User: How does this starting nanobody sit on its target, a DUF1918 domain-containing protein from Micrococcaceae?

Target: MPVDKNTVVHSCHELTAGDEIVARSMGSLVHRGRVAERVPDHGLFWIMDELSGGRRLLDMSDLEIVRVPSAAIPANTNTEQTAD

Starting nanobody: QVQLVESGGGLVQAGGSLRLSCAASGYISSDYIMGWFRQAPGKEREGVAAMRLRRGSPLYADSVKGRFTISRDKGKNTVYLQMDSLKPEDTATYYCAAFGRSEGGYLEEHWGQGTQVTVSS

Modelled complex:
């Protein structure tokens, strides 16, 4: 069963390209997007920003990063061919 | 406008050393991050070394720890990458980068044009 809970990310090493994240600054959501390039040893990573469609460079030292679950993964996944 | 001027690339034998320099023109505040990235043909760009100009420990990619040293010139917005014990797998185009804060909570990026480092076996 895939994990479908939000997970606070404490290290850039915990991120994988394609992960969906939200970023908060002082409690406010400031970014949402899918992880692209990472520089884990520097705490830096790019996202493809959901609203603008452009790349944004984020610094984990400034932000609380939360990985959000992949949408639409049903609990029963034995059907491999998905209809429209 | 921030502009980055790189120098120091070239051809070197394995086991040798090179020192890259990157000077930033224009105003760069002390909360900028400056560093080096590299990209070999057919590979994704990877971070090599970076430091926050105000203060902070330098950070390095695992593949270069103990061989590469990033440093800065005191009182200037110039960073250096000392590359020792070079290996053929260090062959790449090396880019200087400077990252500054923006109002949107993301970093504005400034990149140099890149300098070629080629390590022959």
């Amino acid at each position: 069963m895939p994990v479908d809970k939000n997970t606070v990310v404490h290290s850039c090493h915990e991120l994988t390209a394609g992960d969906e994240i939200v970023a908060r600054s002082m409690g406010s959501l400031v970014h949402r997007g899918r992880v692209a390039e990472r520089v884990p040893d520097h705490g830096l990573f790019w996202i493809m920003d959901e609203l603008s469609g452009g790349r944004r460079l984020l610094d984990m030292s400034d932000l609380e990063i939360v990985r959000v679950p992949s949408a639409a993964i049903p609990a029963n996944t034995n059907t491999e061919q998905t209809a429209d | 406008q921030v502009q980055l001027v790189e120098s120091g690339g070239g051809l070197v034998q394995a086991g040798g050393s090179l020192r890259l320099s990157c000077a930033a023109s224009g105003y760069i505040s002390s909360d900028y991050i400056m560093g080096w990235f590299r990209q070999a043909p057919g590979k994704e760009r990877e971070g090599v070394a970076a430091m926050r100009l105000r203060r902070g420990s330098p950070l390095y990619a695992d593949s270069v720890k103990g061989r590469f040293t990033i440093s800065r010139d005191k009182g200037k917005n110039t960073v250096y990458l000392q590359m020792d014990s070079l290996k053929p797998e260090d062959t790449a185009t090396y880019y200087c980068a400077a990252f500054g804060r923006s109002e949107g909570g993301y970093l504005e990026e400034h990149w140099g044009q890149g300098t070629q480092v080629t390590v022959s076996s």

Reply: It binds in the model mainly through its CDR3 and CDR2 loops. Every structure and binding effect here is computed rather than measured, and numbering is sequential along each chain, not by an antibody scheme.

In CDR3, Leu107 pairs backbones with target Leu57, Phe99 rests against target Leu44 and Leu57, and Glu109 hydrogen-bonds to target Trp46. Arg101 forms salt bridges with target Asp59 and Asp62. In CDR2, Ala50 and Leu59 meet target His42, while Arg52 also pairs with target Asp59. Framework residues Phe37 and Trp111 lie against target Trp46.

User: What do the binder mutations Leu59→Asn and Phe99→Leu do?

Reply: Predicted binding is about unchanged, so the starting design remains the incumbent, the best so far. Asn59 still hydrogen-bonds to target His42, but its packing moves from target Asp41 and His42 to Pro40 and Asp41. Leu99 keeps target Leu44 and trades Leu57 for Val39 and Trp46. The binder shifts: Leu107 gains target Leu58, Ala50 loses its packing against target His42, and Arg52 loses its bonds to target Asp59 and Ser61. Gains and losses may cancel.

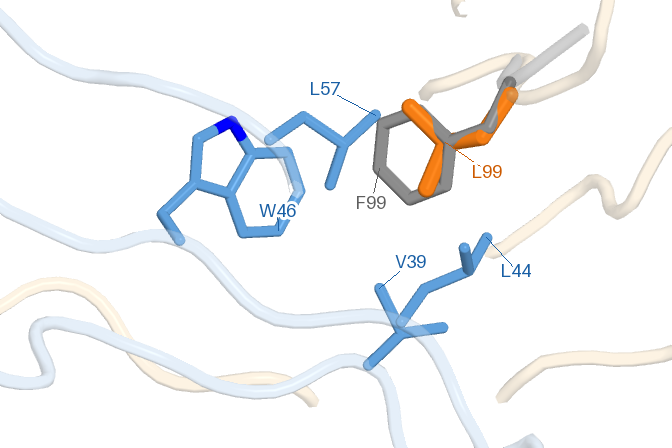
Phe99→Leu, with the old binder laid onto the new pose, shows the old side chain in gray, the new in orange, and target Val39, Leu44, Trp46 and Leu57 in blue. Here and below, any dashes link polar atoms that lie close in one sampled model; the discussion ignores those that don't recur across predictions.

User: What about Leu59→Thr with Leu107→Glu?

Reply: This pair is expected to hurt. Leu59 normally touches target Asp41 and His42, and Leu107 lies against target Leu57 and Asp59. The variant cannot be placed reliably, so its contacts are unknown. A carboxylate might be unwelcome between a leucine and an aspartate, but either mutation could be responsible.

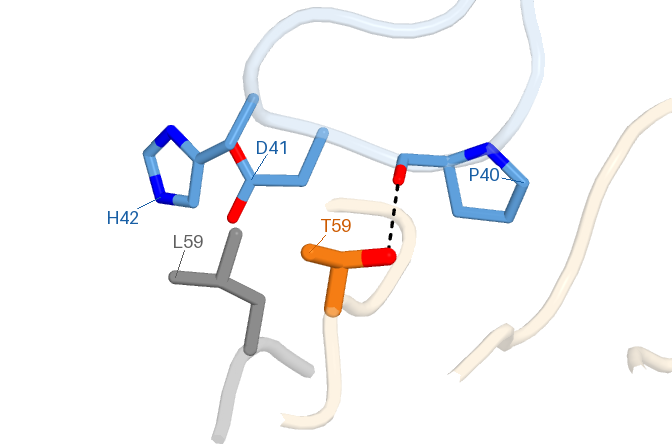
Binder Leu59→Thr is shown with target Pro40, Asp41 and His42.

User: And Gly105→Pro with Tyr106→Trp?

Reply: The variant is predicted to bind much more weakly. In the incumbent's CDR3, the Gly105 backbone hydrogen-bonds to target His31, and Tyr106 leans on target His31 and Arg56. No dependable pose emerges afterward. Proline restricts the backbone and removes its amide hydrogen, while tryptophan needs more room, so either could disturb the loop.

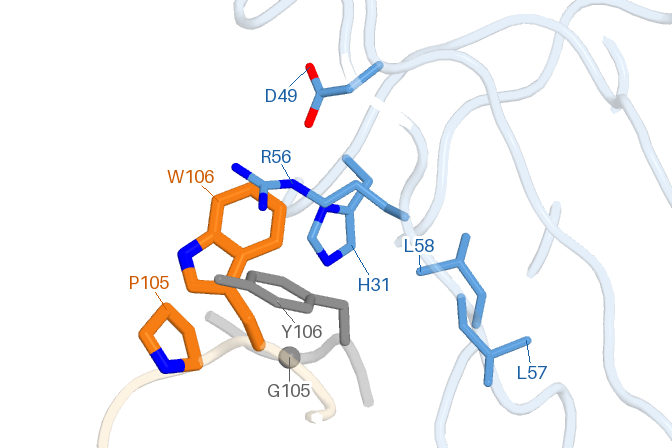
Gly105→Pro and Tyr106→Trp are overlaid on the earlier pose near target His31 and Arg56.

User: How do Glu103→Tyr and Glu109→Phe fare?

Reply: They are expected to hurt badly. Glu103 has no stable partner, but Glu109 touches target Trp46 and Leu57 and hydrogen-bonds to the tryptophan. Phenylalanine's side chain cannot make that bond. This is a plausible cost, though the new arrangement is uncertain and Tyr103 may contribute.

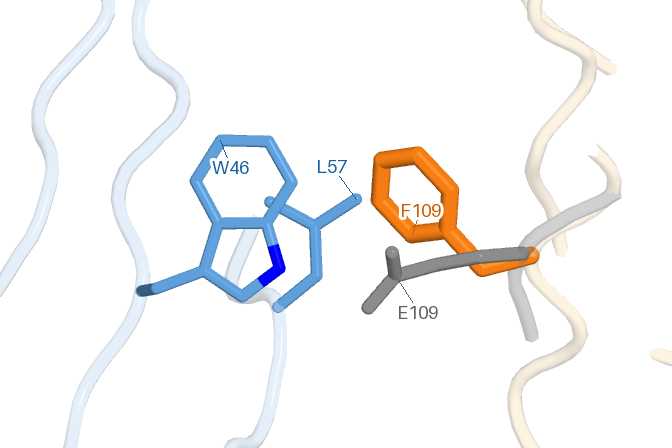
Glu109→Phe is overlaid on the earlier pose beside target Trp46 and Leu57.

User: What does Ser57→Thr do alone?

Reply: It is expected to help, and this design becomes the incumbent. Neither serine nor threonine at this CDR2 position keeps a contact with the target, so the contacts do not explain the gain.

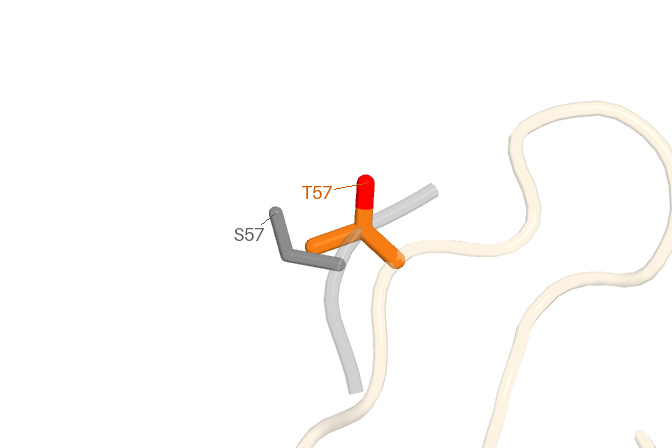
Binder Ser57→Thr is shown with no target residue close enough to draw.

User: What happens with Phe99→Trp and Tyr106→Gln?

Reply: Predicted binding is far weaker. Phe99 covers target Leu44 and Leu57, and Tyr106 meets target His31 and Arg56; where their replacements sit is unresolved. Tryptophan may crowd the leucine patch, and glutamine gives up a flat ring suited to lying against histidine and arginine.

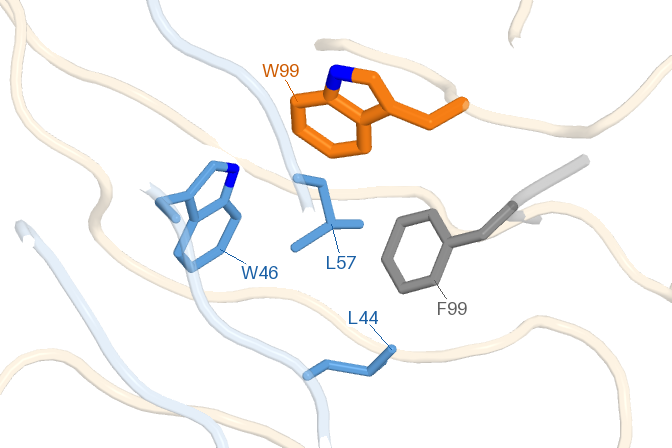
Phe99→Trp appears with target Leu44, Trp46 and Leu57.

User: And Ala50→Val with Gly105→Val?

Reply: These are expected to hurt. Val50 touches target His42 as alanine does, and Val105 preserves the backbone hydrogen bond to target His31. However, neighbouring Gly104 loses its own bond to that histidine. The added bulk at either site may nudge the loop out of line.

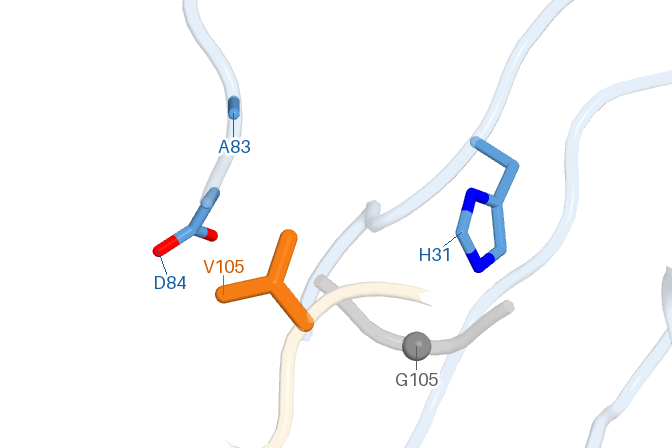
Gly105→Val appears with target His31, Ala83 and Asp84.

User: What about Tyr106→Gln with Leu107→Tyr?

Reply: That design is predicted to bind much more weakly. The original residues span target His31, Arg56, Leu57 and Asp59, including the backbone pairing, and the variant has no trustworthy placement. Both rounds containing Gln106 fare poorly, which suggests the ring matters, although neither isolates it.

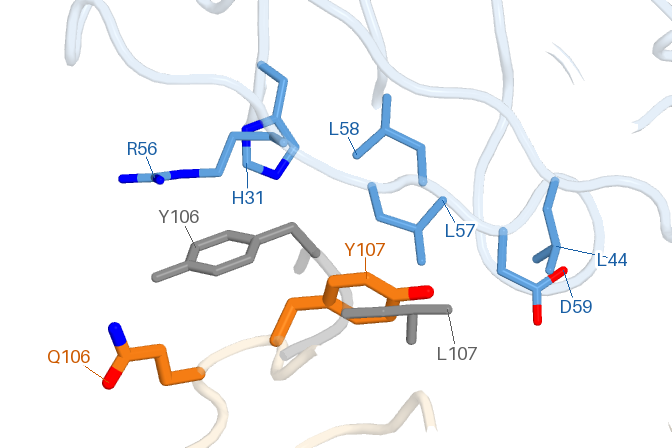
Tyr106→Gln and Leu107→Tyr are overlaid on the earlier pose near target His31, Arg56, Leu57 and Asp59.

User: How do Arg55→Glu and Ser102→Thr compare with the incumbent?

Reply: Tighter binding is predicted, and both are carried forward. Neither position, in CDR2 and CDR3 respectively, holds a lasting target contact before or after. Elsewhere, binder framework Asp62 gains a backbone hydrogen bond to target Asp41. The benefit may be indirect and cannot be assigned to one mutation.

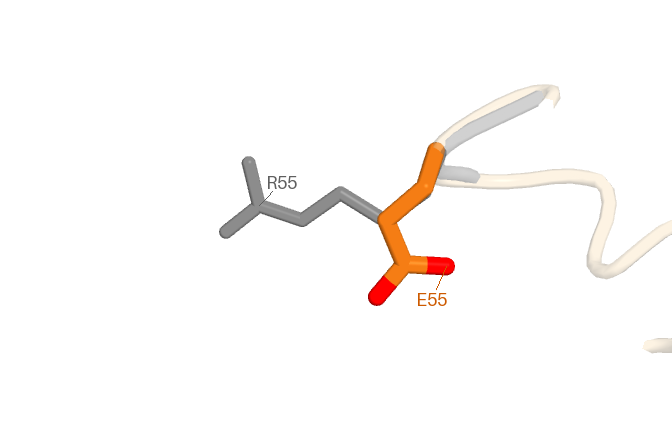
Binder Arg55→Glu is shown with no target residue within drawing range.

User: What do Ser29→Asp and Met34→Leu do?

Reply: Together they are expected to help, and they join the incumbent. Both lie in CDR1, and neither the old nor the new residues engage the target consistently. The contacts offer no explanation.

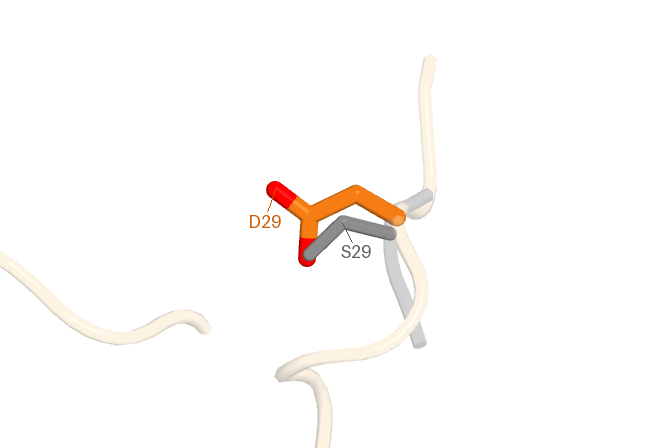
Ser29→Asp is shown with no target residue near enough to include.

User: And Gly105→Arg with Leu107→Ile?

Reply: A large loss of binding is predicted. In this incumbent, Gly105 only grazes target His31, Leu58 and Leu63, while Leu107 still pairs with target Leu57. The variant's pose is uncertain. Isoleucine branches next to the backbone and might fit this site poorly, or the long, positive arginine might be responsible.

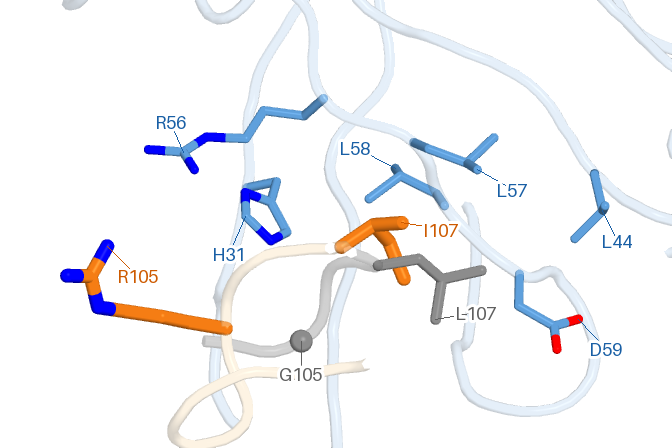
Gly105→Arg and Leu107→Ile are overlaid on the earlier pose near target His31, Leu57, Leu58 and Asp59.

User: What about Leu59→Ile with Glu109→Gln?

Reply: They are expected to hurt greatly. Leu59 rests on target His42 and Glu109 bonds to target Trp46, but the new contacts cannot be read reliably. Isoleucine moves a branch point and glutamine removes a charge, so shape at the first site or charge at the second may matter.

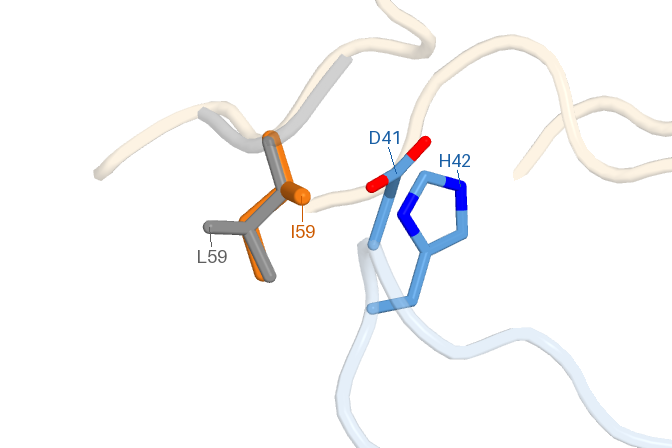
Binder Leu59→Ile is overlaid on the earlier pose beside target Asp41 and His42.

User: What does Arg52→Tyr do alone?

Reply: The design is predicted to bind far more weakly. Arg52 hydrogen-bonds to the backbone of target His42 and forms a salt bridge with target Asp59. Tyrosine keeps the first bond and both touches and hydrogen-bonds to the aspartate, but it is neutral. With only one residue changed, the lost charge pairing is the likely cause.

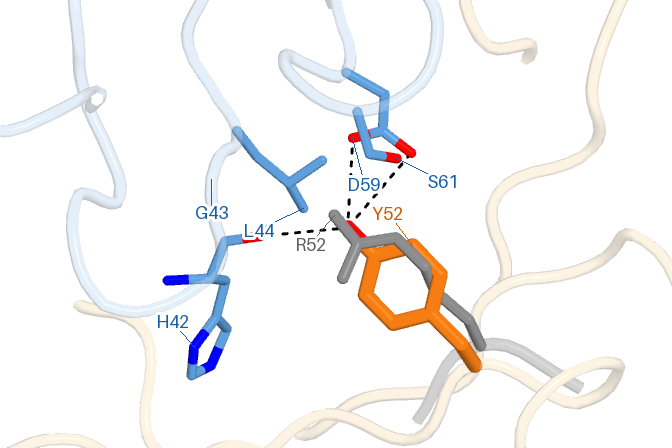
Arg52→Tyr appears with target His42, Asp59 and Ser61.

User: How about Phe99→Leu with Leu107→Asn?

Reply: This pair is expected to hurt severely. Both original side chains contact target Leu57, and the variant finds no convincing pose. Since Leu99 is tolerated alongside Asn59 in the first round, suspicion falls more on polar Asn107, though the backgrounds differ.

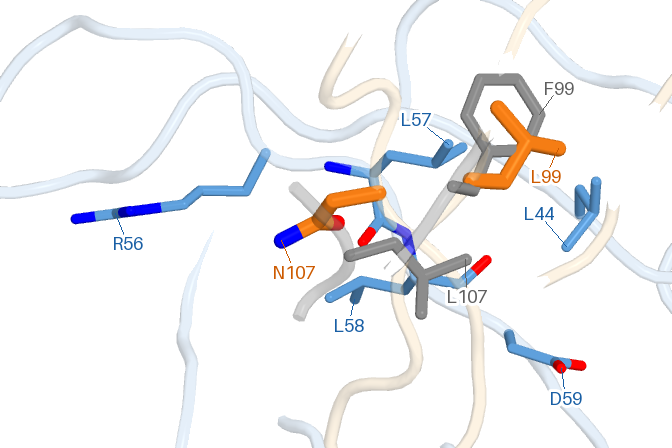
Phe99→Leu and Leu107→Asn are overlaid on the earlier pose near target Leu44, Leu57 and Asp59.

User: And Gly105→Asn with Glu109→Tyr?

Reply: Much weaker binding is predicted. Gly105 has only glancing contacts to lose, whereas Glu109 engages target Trp46 and Leu57. The new geometry is unclear. Designs with phenylalanine, glutamine or tyrosine at 109 all do poorly, consistent with a need for the carboxylate, but each carries a second mutation.

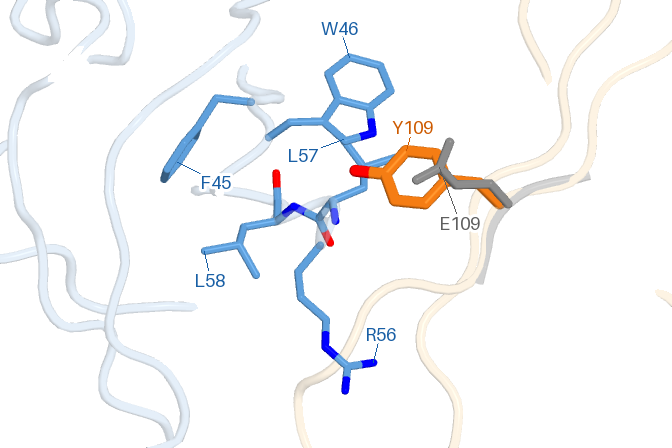
Glu109→Tyr is overlaid on the earlier pose near target Trp46, Arg56 and Leu57.

User: What happens with Gly100→Arg and Gly105→Asp?

Reply: The variant is predicted to bind more tightly and becomes the incumbent. Where glycine merely brushes the surface, Asp105 hydrogen-bonds to target Ser25, nestles against target Val30 and Leu63, and makes a backbone hydrogen bond to target His31. Position 100 has no regular partner either way. The contacts point to aspartate, a short hydrogen-bond acceptor, but Arg100 could contribute indirectly.

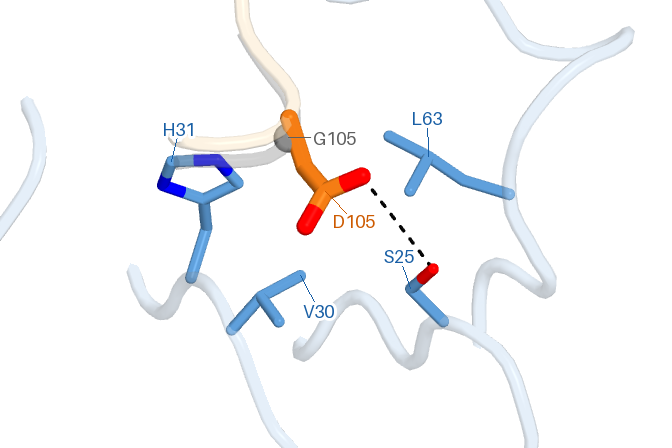
Gly105→Asp appears with target Ser25, Val30, His31 and Leu63.

User: What about Ile33→Asn with Phe99→Tyr?

Reply: These are expected to hurt substantially. Ile33 in CDR1 lightly touches target Leu44 and Asp59, and Phe99 sits on target Leu44 and Leu57. The variant cannot be positioned with confidence, but both mutations add polar groups near a hydrophobic patch, where burial could be costly.

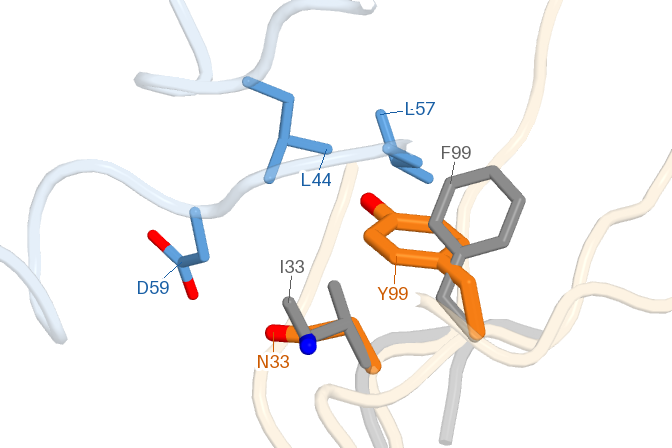
Ile33→Asn and Phe99→Tyr are overlaid on the earlier pose near target Leu44, Leu57 and Asp59.

User: And Ile33→Val with Leu107→Gly?

Reply: Predicted binding falls sharply. Valine trims a marginal contact residue, while glycine removes the whole side chain lying against target Leu57 and Asp59. No reliable pose results. Lost packing and a looser backbone at 107 are plausible causes, without excluding Val33.

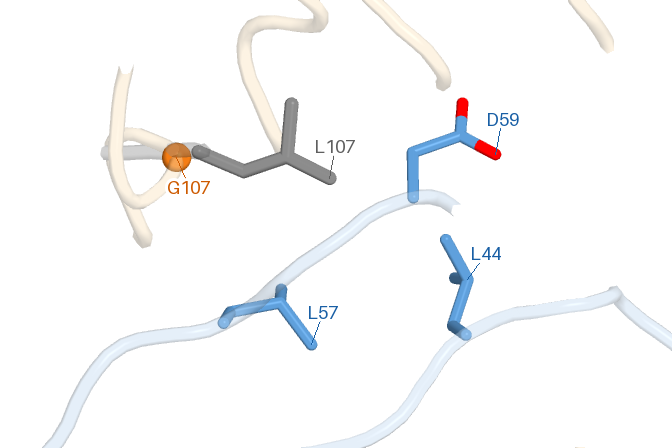
Leu107→Gly is overlaid on the earlier pose near target Leu44, Leu57 and Asp59.

User: Which design is best overall?

Reply: It carries Ser29→Asp, Met34→Leu, Arg55→Glu, Ser57→Thr, Gly100→Arg, Ser102→Thr and Gly105→Asp. It is predicted to bind much more tightly than the start, with a confidently modelled interface.

Final nanobody: QVQLVESGGGLVQAGGSLRLSCAASGYIDSDYILGWFRQAPGKEREGVAAMRLREGTPLYADSVKGRFTISRDKGKNTVYLQMDSLKPEDTATYYCAAFRRTEGDYLEEHWGQGTQVTVSS

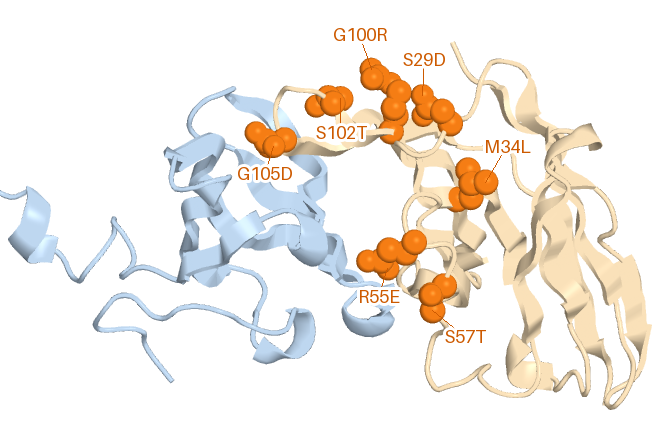
The final complex shows the target in pale blue and the binder in pale orange, with side chains that differ from the start as orange spheres.

User: What does this target want from a binder?

Reply: The predictions favor a hydrophobic centre, with binder Phe99 against target Leu44 and Leu57, and Leu107 both packing and pairing backbones with target Leu57. Around it, they favor positive Arg52 and Arg101 facing the target's Asp59 and Asp62 patch, acidic Glu109 at target Trp46, and aromatic Tyr106 at target His31 and Arg56. Binder Ala50 and Leu59 supply nonpolar contact with target His42. In the framework, Phe37, Trp111 and Arg45 meet target Val39, Trp46 and Glu37 respectively, though no round tests them.

The predicted gains come from Asp105 reaching target Ser25, in company with Arg100, and from loop mutations without direct contacts. The predictions argue against replacing Arg52 with a neutral residue such as tyrosine. Less directly, because those mutations come in pairs, they also disfavor replacing Tyr106, Leu107 or Glu109, enlarging Phe99, or putting proline, valine, arginine or asparagine at 105.